Mutating a nanobody against a Paenibacillaceae DUF4258 protein

The chemical problem at this site is that it is mostly polar. Acidic side chains, lysines and amides surround a loop bearing a phenylalanine, so a binder has to cover nonpolar surface without stranding the polar groups next to it.

The target is a DUF4258 domain-containing protein from Paenibacillaceae, possibly just one domain of it: MNQDDAILKVIKKLSDLGSYILTNHATDQRIVRGMSIQDVEDVLCNPTKIIRTDVINSISTYKIEGGFKKQRLAVEISGQNVVIVITAMD

The starting binder is a 118-residue nanobody: QVQLQESGGGLVQAGGSLRLSCAASGYTVSTLNVGWYRQAPGKEREFVAAIYWRGNTLYADSVKGRFTISRDNAKNTVYLQMNSLKPEDTAVYYCAAKDADTVGDLYWGQGTQVTVSS

Modelled complex:
């Protein structure tokens, strides 16, 4: 299992357990892009690939694609116990 | 690896119905997340409907209320019941699936043509 797959499996595992939150910005961005909460959950519980990893102040932000609609979210893994959805994107 | 075979496509008048079948082999269908996509000439492939291993479903807004996805575990087959068909539904319909417990790309069938005449 490569490193991207390991990260995606952690995101899926936490998301399947309901251990995720959306920032206020992510909530605003999902609405702007017409994503329902169910759409967000589809990406988090069914991630397929990491598009990009950005590191800011030693914190990794993962741009992931997932779900049947192939939608994209930027997420962080906080303390390895919670997925934080930072924004929704095209 | 999973192998998917679509069937049930054809020509139908607007307002009519068709049922598409996606027969799976190599995996038990109840362990798969299975979806239907469609592609009209000159357009990108778009999501239509999906059924998850737990039985919950997801639909594109354009088909909600008209299309129903279902699963028959005994026949290892997923169905797409398409009612109230419109010329805009004309496309090649593809079945796609992935093991529910893994991450990664979908496996695709070869597609079946649906043509809705006005």

All structures and binding effects here are model predictions, and experiments might disagree. Numbering runs sequentially along each chain, without an antibody scheme. Mutated residues belong to the nanobody and their contact partners to the target. Each candidate is built on the incumbent, the best design so far.

1. L58M and A100I change a CDR2 leucine resting against target Gln38 and a CDR3 alanine whose backbone hydrogen-bonds to Lys12. The candidate scores below the starting design. No reliable binding geometry emerges, so neither the flexible methionine nor the bulkier isoleucine can be singled out.

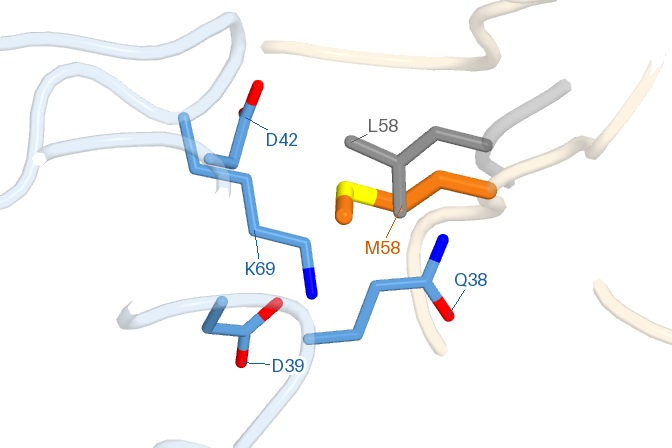
L58M near Gln38, Asp39, Asp42 and Lys69, with the old side chain gray, the new one orange and target residues blue. Dashes in these pictures mark polar contacts in a single prediction; the text follows the consensus of the predictions, so the two can differ.

2. A50L, Y52K and A100Y alter two CDR2 residues touching Phe68, along with the CDR3 alanine bonded to Lys12. Tyr52 also hydrogen-bonds to Asp42. Predicted affinity is lower, and the placement is uncertain. Lysine could in principle pair with Asp42, but it offers Phe68 no ring, and leucine may crowd that spot.

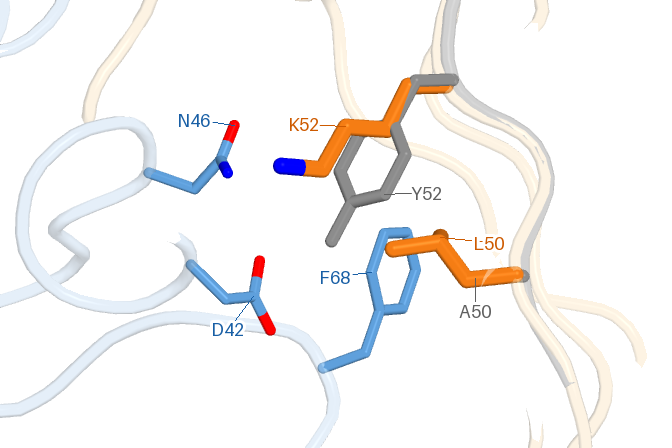
Y52K and A50L overlaid on the earlier pose, with target Asp42, Asn46 and Phe68.

3. G35V, L58F and L106V replace the leucine on Gln38 and two residues that graze Phe68, Gly35 in CDR1 and Leu106 in CDR3. This set scores below the incumbent, without a dependable pose. Added bulk at 35 or 58 may be hard to accommodate.

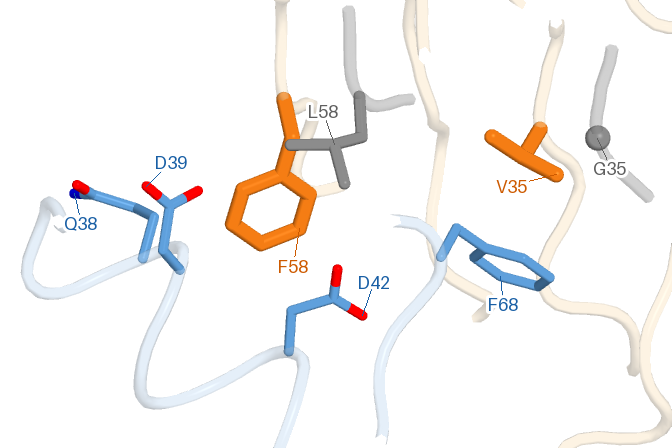
L58F and G35V with target Gln38, Asp39, Asp42 and Phe68.

4. N33H and Y52F change two residues flanking Phe68: Asn33 in CDR1, which hydrogen-bonds to Asn46, and Tyr52, which does so to Asp42. Predicted affinity comes out lower. The model cannot settle the complex, perhaps because both polar links are disturbed together.

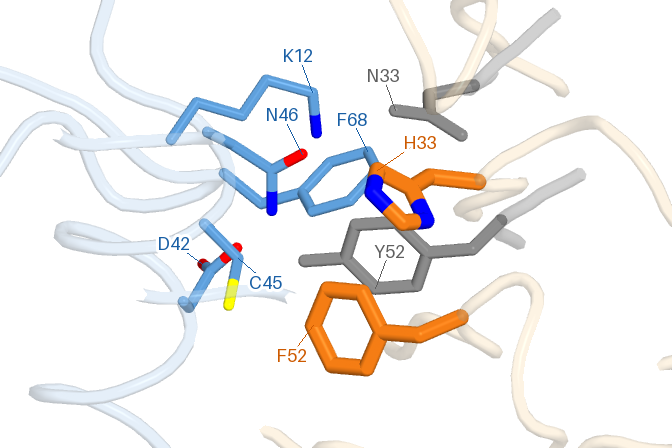
Y52F and N33H with target Lys12, Asp42, Cys45, Asn46 and Phe68.

5. N56S in CDR2 and K98Y in CDR3 replace residues with no lasting target contact. Predicted affinity is much higher, and both mutations are kept. Tyr98 lies against Asn46, Thr48, Gly67 and Phe68, hydrogen-bonding to the Gly67 backbone and to Lys70. Nanobody Arg54 gains a bond to the Asp16 backbone, and Val103 trades Asp5 for Lys12. Ser56 stays unengaged, so the tyrosine, which combines a flat surface with a polar tip, is the likelier cause, though it is not tested alone.

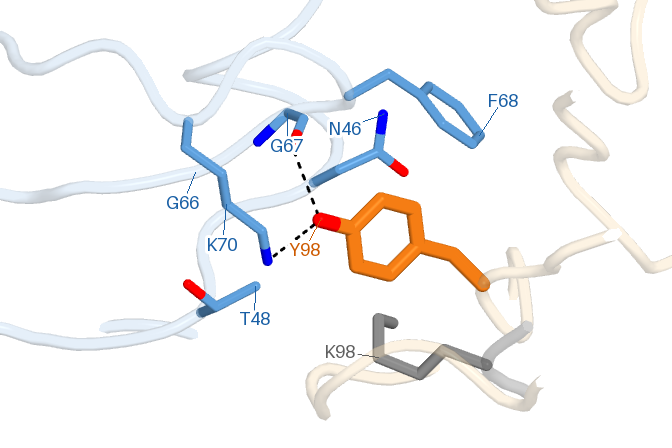
K98Y with target Asn46, Thr48, Gly66, Gly67, Phe68 and Lys70.

6. D101N neutralizes a CDR3 aspartate that only brushes Lys12. It scores above the incumbent and is carried forward. Asparagine touches Lys12 just as lightly, so the contacts do not explain the gain.

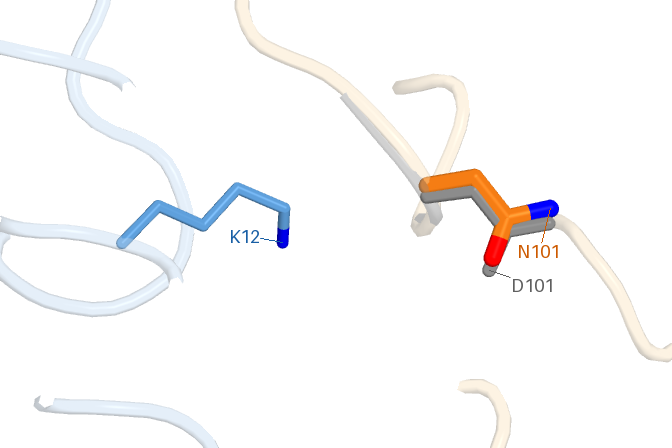
D101N beside target Lys12.

7. Y52F and W53I remove the hydroxyl bonded to Asp42, keeping the ring that meets Asp42 and Phe68, and shrink a CDR2 tryptophan with no consistent partner. The pair scores far below the incumbent and has no trustworthy placement. Losing the hydrogen bond may matter in this background.

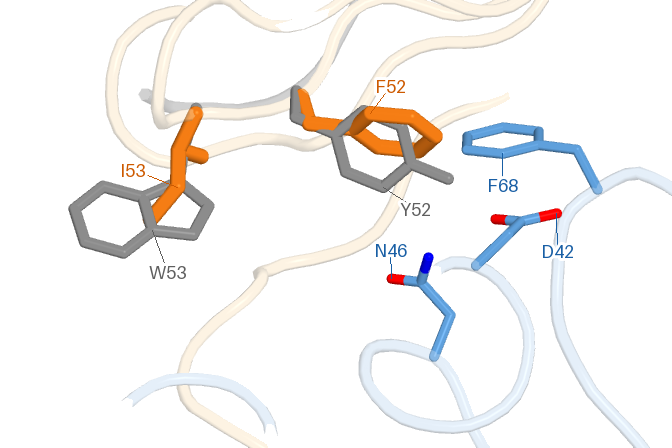
Y52F and W53I overlaid on the earlier pose, with target Asp42, Asn46 and Phe68.

8. N33H, A50L and T102D affect the asparagine bonded to Asn46, the alanine that joins it against Phe68, and a CDR3 threonine skimming Lys9 and Lys12. Predicted affinity is much lower, with the binding mode unresolved. Larger side chains beside Phe68 could cost more than an acid near the lysines returns.

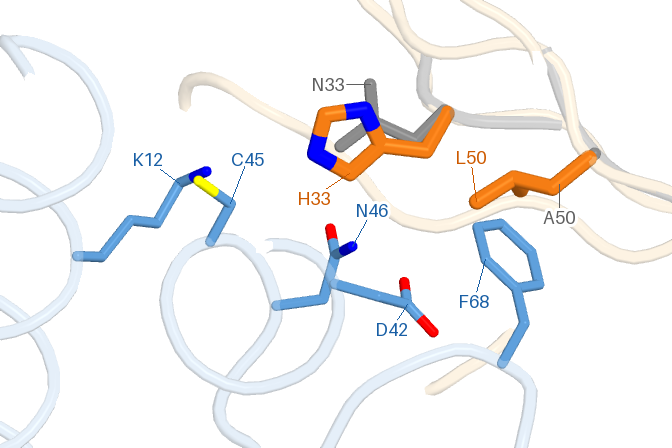
N33H and A50L overlaid on the earlier pose, with target Lys12, Asp42, Cys45, Asn46 and Phe68.

9. Y98L and L106I swap the tyrosine spanning Asn46, Thr48, Gly67 and Phe68, plus a leucine now resting on Phe68. The result scores well below the incumbent, and no firm pose appears. Leucine at 98 has neither the ring nor the hydroxyl for the Gly67 backbone, a plausible reason.

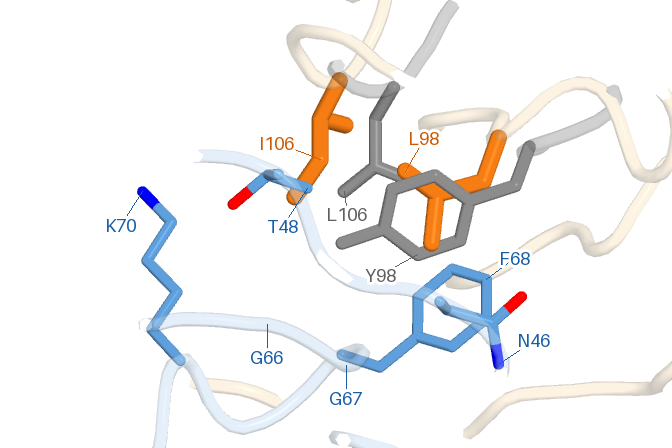
Y98L and L106I with target Asn46, Thr48, Gly66, Gly67, Phe68 and Lys70.

10. Y52F, W53I and L106Q again change the tyrosine bonded to Asp42 and the unengaged tryptophan, and also make the leucine on Phe68 polar. Predicted affinity is higher, so all three join the incumbent. Phe52 meets Glu41, Asp42 and Phe68, Ile53 reaches Asp16, and Gln106 hardly contacts Phe68. Nanobody Asn33 leaves Phe68, settles against Asn46 and bonds to Asp16. Arg54 swaps its Asp16 backbone bond for packing, and Ala100 loses its Lys12 bond. Only L106Q separates this from candidate 7, so it may permit the rearrangement, although its own contacts do not show how.

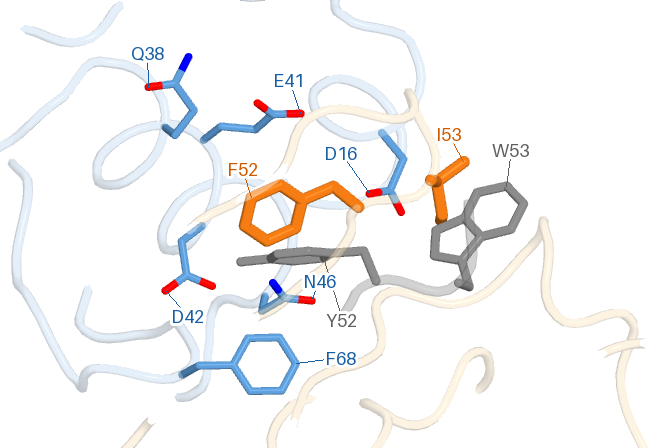
Y52F and W53I with target Asp16, Gln38, Glu41, Asp42, Asn46 and Phe68.

11. T57F enlarges a CDR2 threonine at the edge of Gln38, while Y98F removes the hydroxyl bonded to the Gly67 backbone. Together they score far below the incumbent. Phe57 remains peripheral, and Phe98 keeps the tyrosine's packing but not its bond. Nanobody Arg54 leaves Leu17 for a salt bridge with Glu41, Asn33 gains a bond to the Cys45 backbone, and Val103 loses Thr48. The hydroxyl probably matters, though T57F could share the blame.

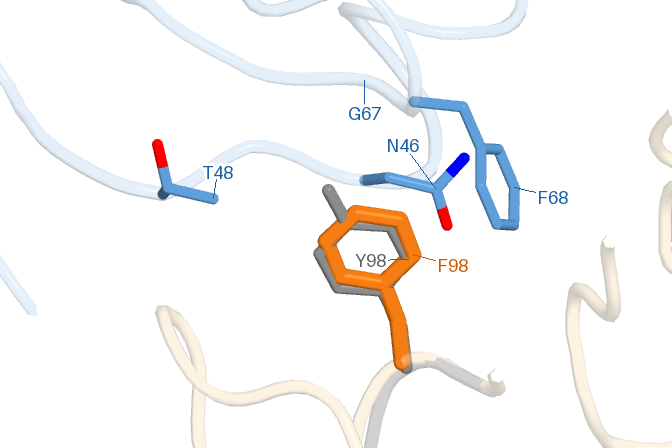
Y98F with target Asn46, Thr48, Gly67 and Phe68.

12. L58H changes only the leucine lying across Gln38, Asp39 and Asp42. Predicted affinity is far lower, and the docking becomes uncertain. Despite these polar neighbors, the spot seems to prefer leucine's shape and nonpolar surface to a rigid, polar ring.

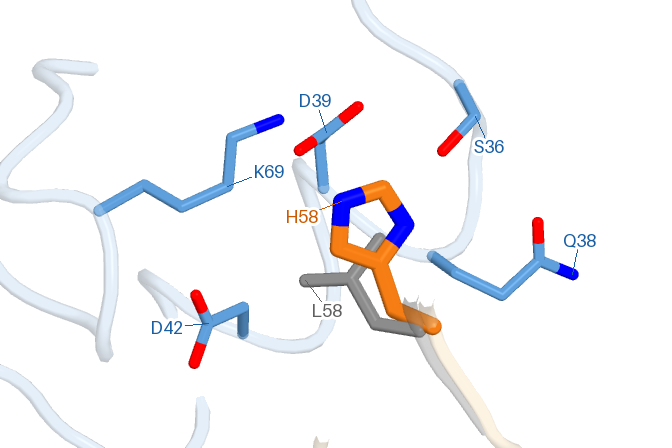
L58H overlaid on the earlier pose, with target Ser36, Gln38, Asp39, Asp42 and Lys69.

13. F52E, Y98N and D99G replace the rings at 52 and 98, both touching Phe68, and a CDR3 aspartate grazing Lys12. This combination scores far below the incumbent, with no convincing pose. It likely uncovers Phe68 while putting negative charge beside Glu41 and Asp42.

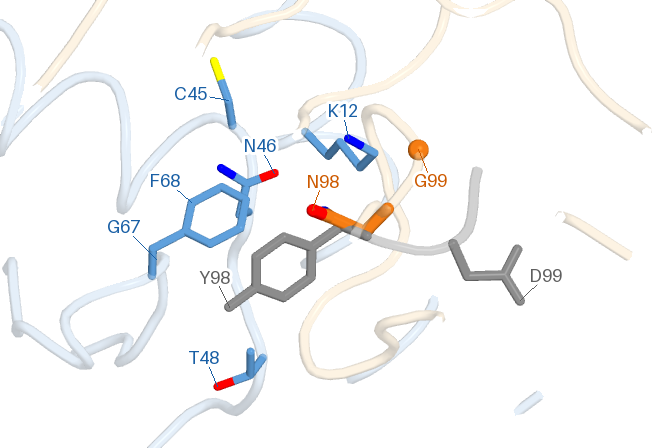
Y98N and D99G overlaid on the earlier pose, with target Lys12, Cys45, Asn46, Thr48, Gly67 and Phe68.

14. T31K in CDR1 and T102K in CDR3 replace threonines that make no persistent contact. The candidate scores above the incumbent and takes its place. Neither lysine finds a steady partner, while nanobody Asn101 loses a backbone bond to Lys9 and Val103 loses contact with Thr48. These contacts leave the improvement unexplained.

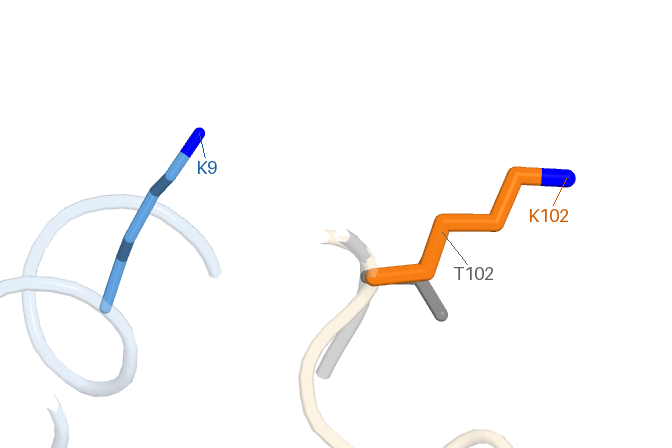
T102K near target Lys9.

15. F52S removes the ring lying against Glu41, Asp42 and Phe68. Predicted affinity is much lower. Serine makes no stable contact, nanobody Asn33 loses its Asp16 bond, and Arg54 releases Leu17. The ring apparently both fills space and positions neighboring residues.

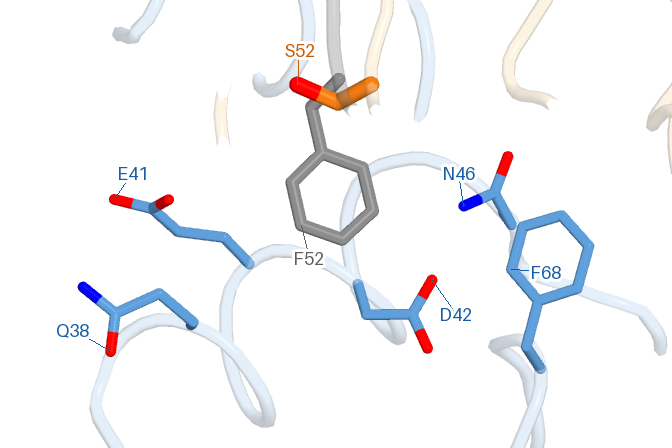
F52S with target Gln38, Glu41, Asp42, Asn46 and Phe68.

16. I53W and Y98K restore the starting residues in place of the isoleucine on Asp16 and the tyrosine along the Gly67 loop. The double reversion scores far below the incumbent and cannot be placed reliably. This fits a need for Tyr98, but the loss of Ile53 may contribute.

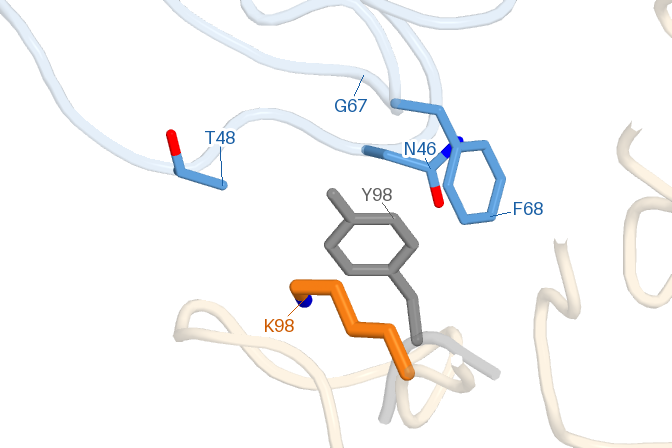
Y98K with target Asn46, Thr48, Gly67 and Phe68.

17. N33A and L58G trim the asparagine bonded to Asp16 and Asn46 and the leucine covering Gln38, Asp39, Asp42 and Lys69. Predicted affinity is far lower, leaving no credible pose. The stubs can supply neither those bonds nor that coverage, and either loss could be responsible.

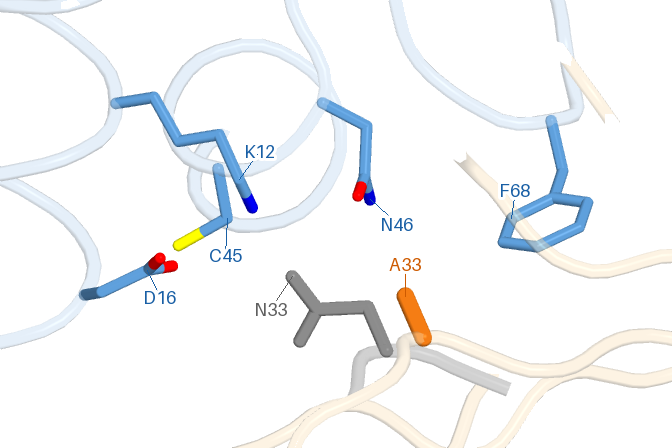
N33A with target Lys12, Asp16, Cys45, Asn46 and Phe68.

The best design is candidate 14, carrying T31K, Y52F, W53I, N56S, K98Y, D101N, T102K and L106Q. It scores far above the start, and its interface is predicted with confidence: QVQLQESGGGLVQAGGSLRLSCAASGYTVSKLNVGWYRQAPGKEREFVAAIFIRGSTLYADSVKGRFTISRDNAKNTVYLQMNSLKPEDTAVYYCAAYDANKVGDQYWGQGTQVTVSS

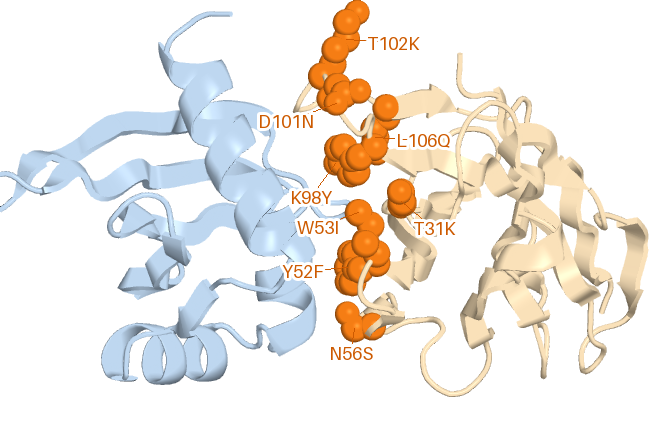
The whole final complex, with the target pale blue, the nanobody pale orange and mutated side chains as orange spheres.

The predictions favor enclosing target Phe68 with the nanobody's framework Tyr37 and Phe47, a small Ala50, and rings at 52 and 98. Tyrosine suits 98, where it also bonds to the Gly67 backbone. Phenylalanine at 52 succeeds only in the company of Ile53 and Gln106.

Around that core, the model favors leucine at 58 across Gln38, Asp39 and Asp42, and a compact amide at 33 bridging Asp16 and Asn46. At the edges, nanobody Ile53 and Arg54 meet the Asp16 region, Ser56 bonds to Glu41, and Val103 rests on Leu8 and Lys9.

The clearest things to avoid are serine at 52 and histidine at 58, each predicted to be very costly alone. Replacing Tyr98 or Asn33, or enlarging Ala50, also looks unfavorable, though those changes are only seen alongside others.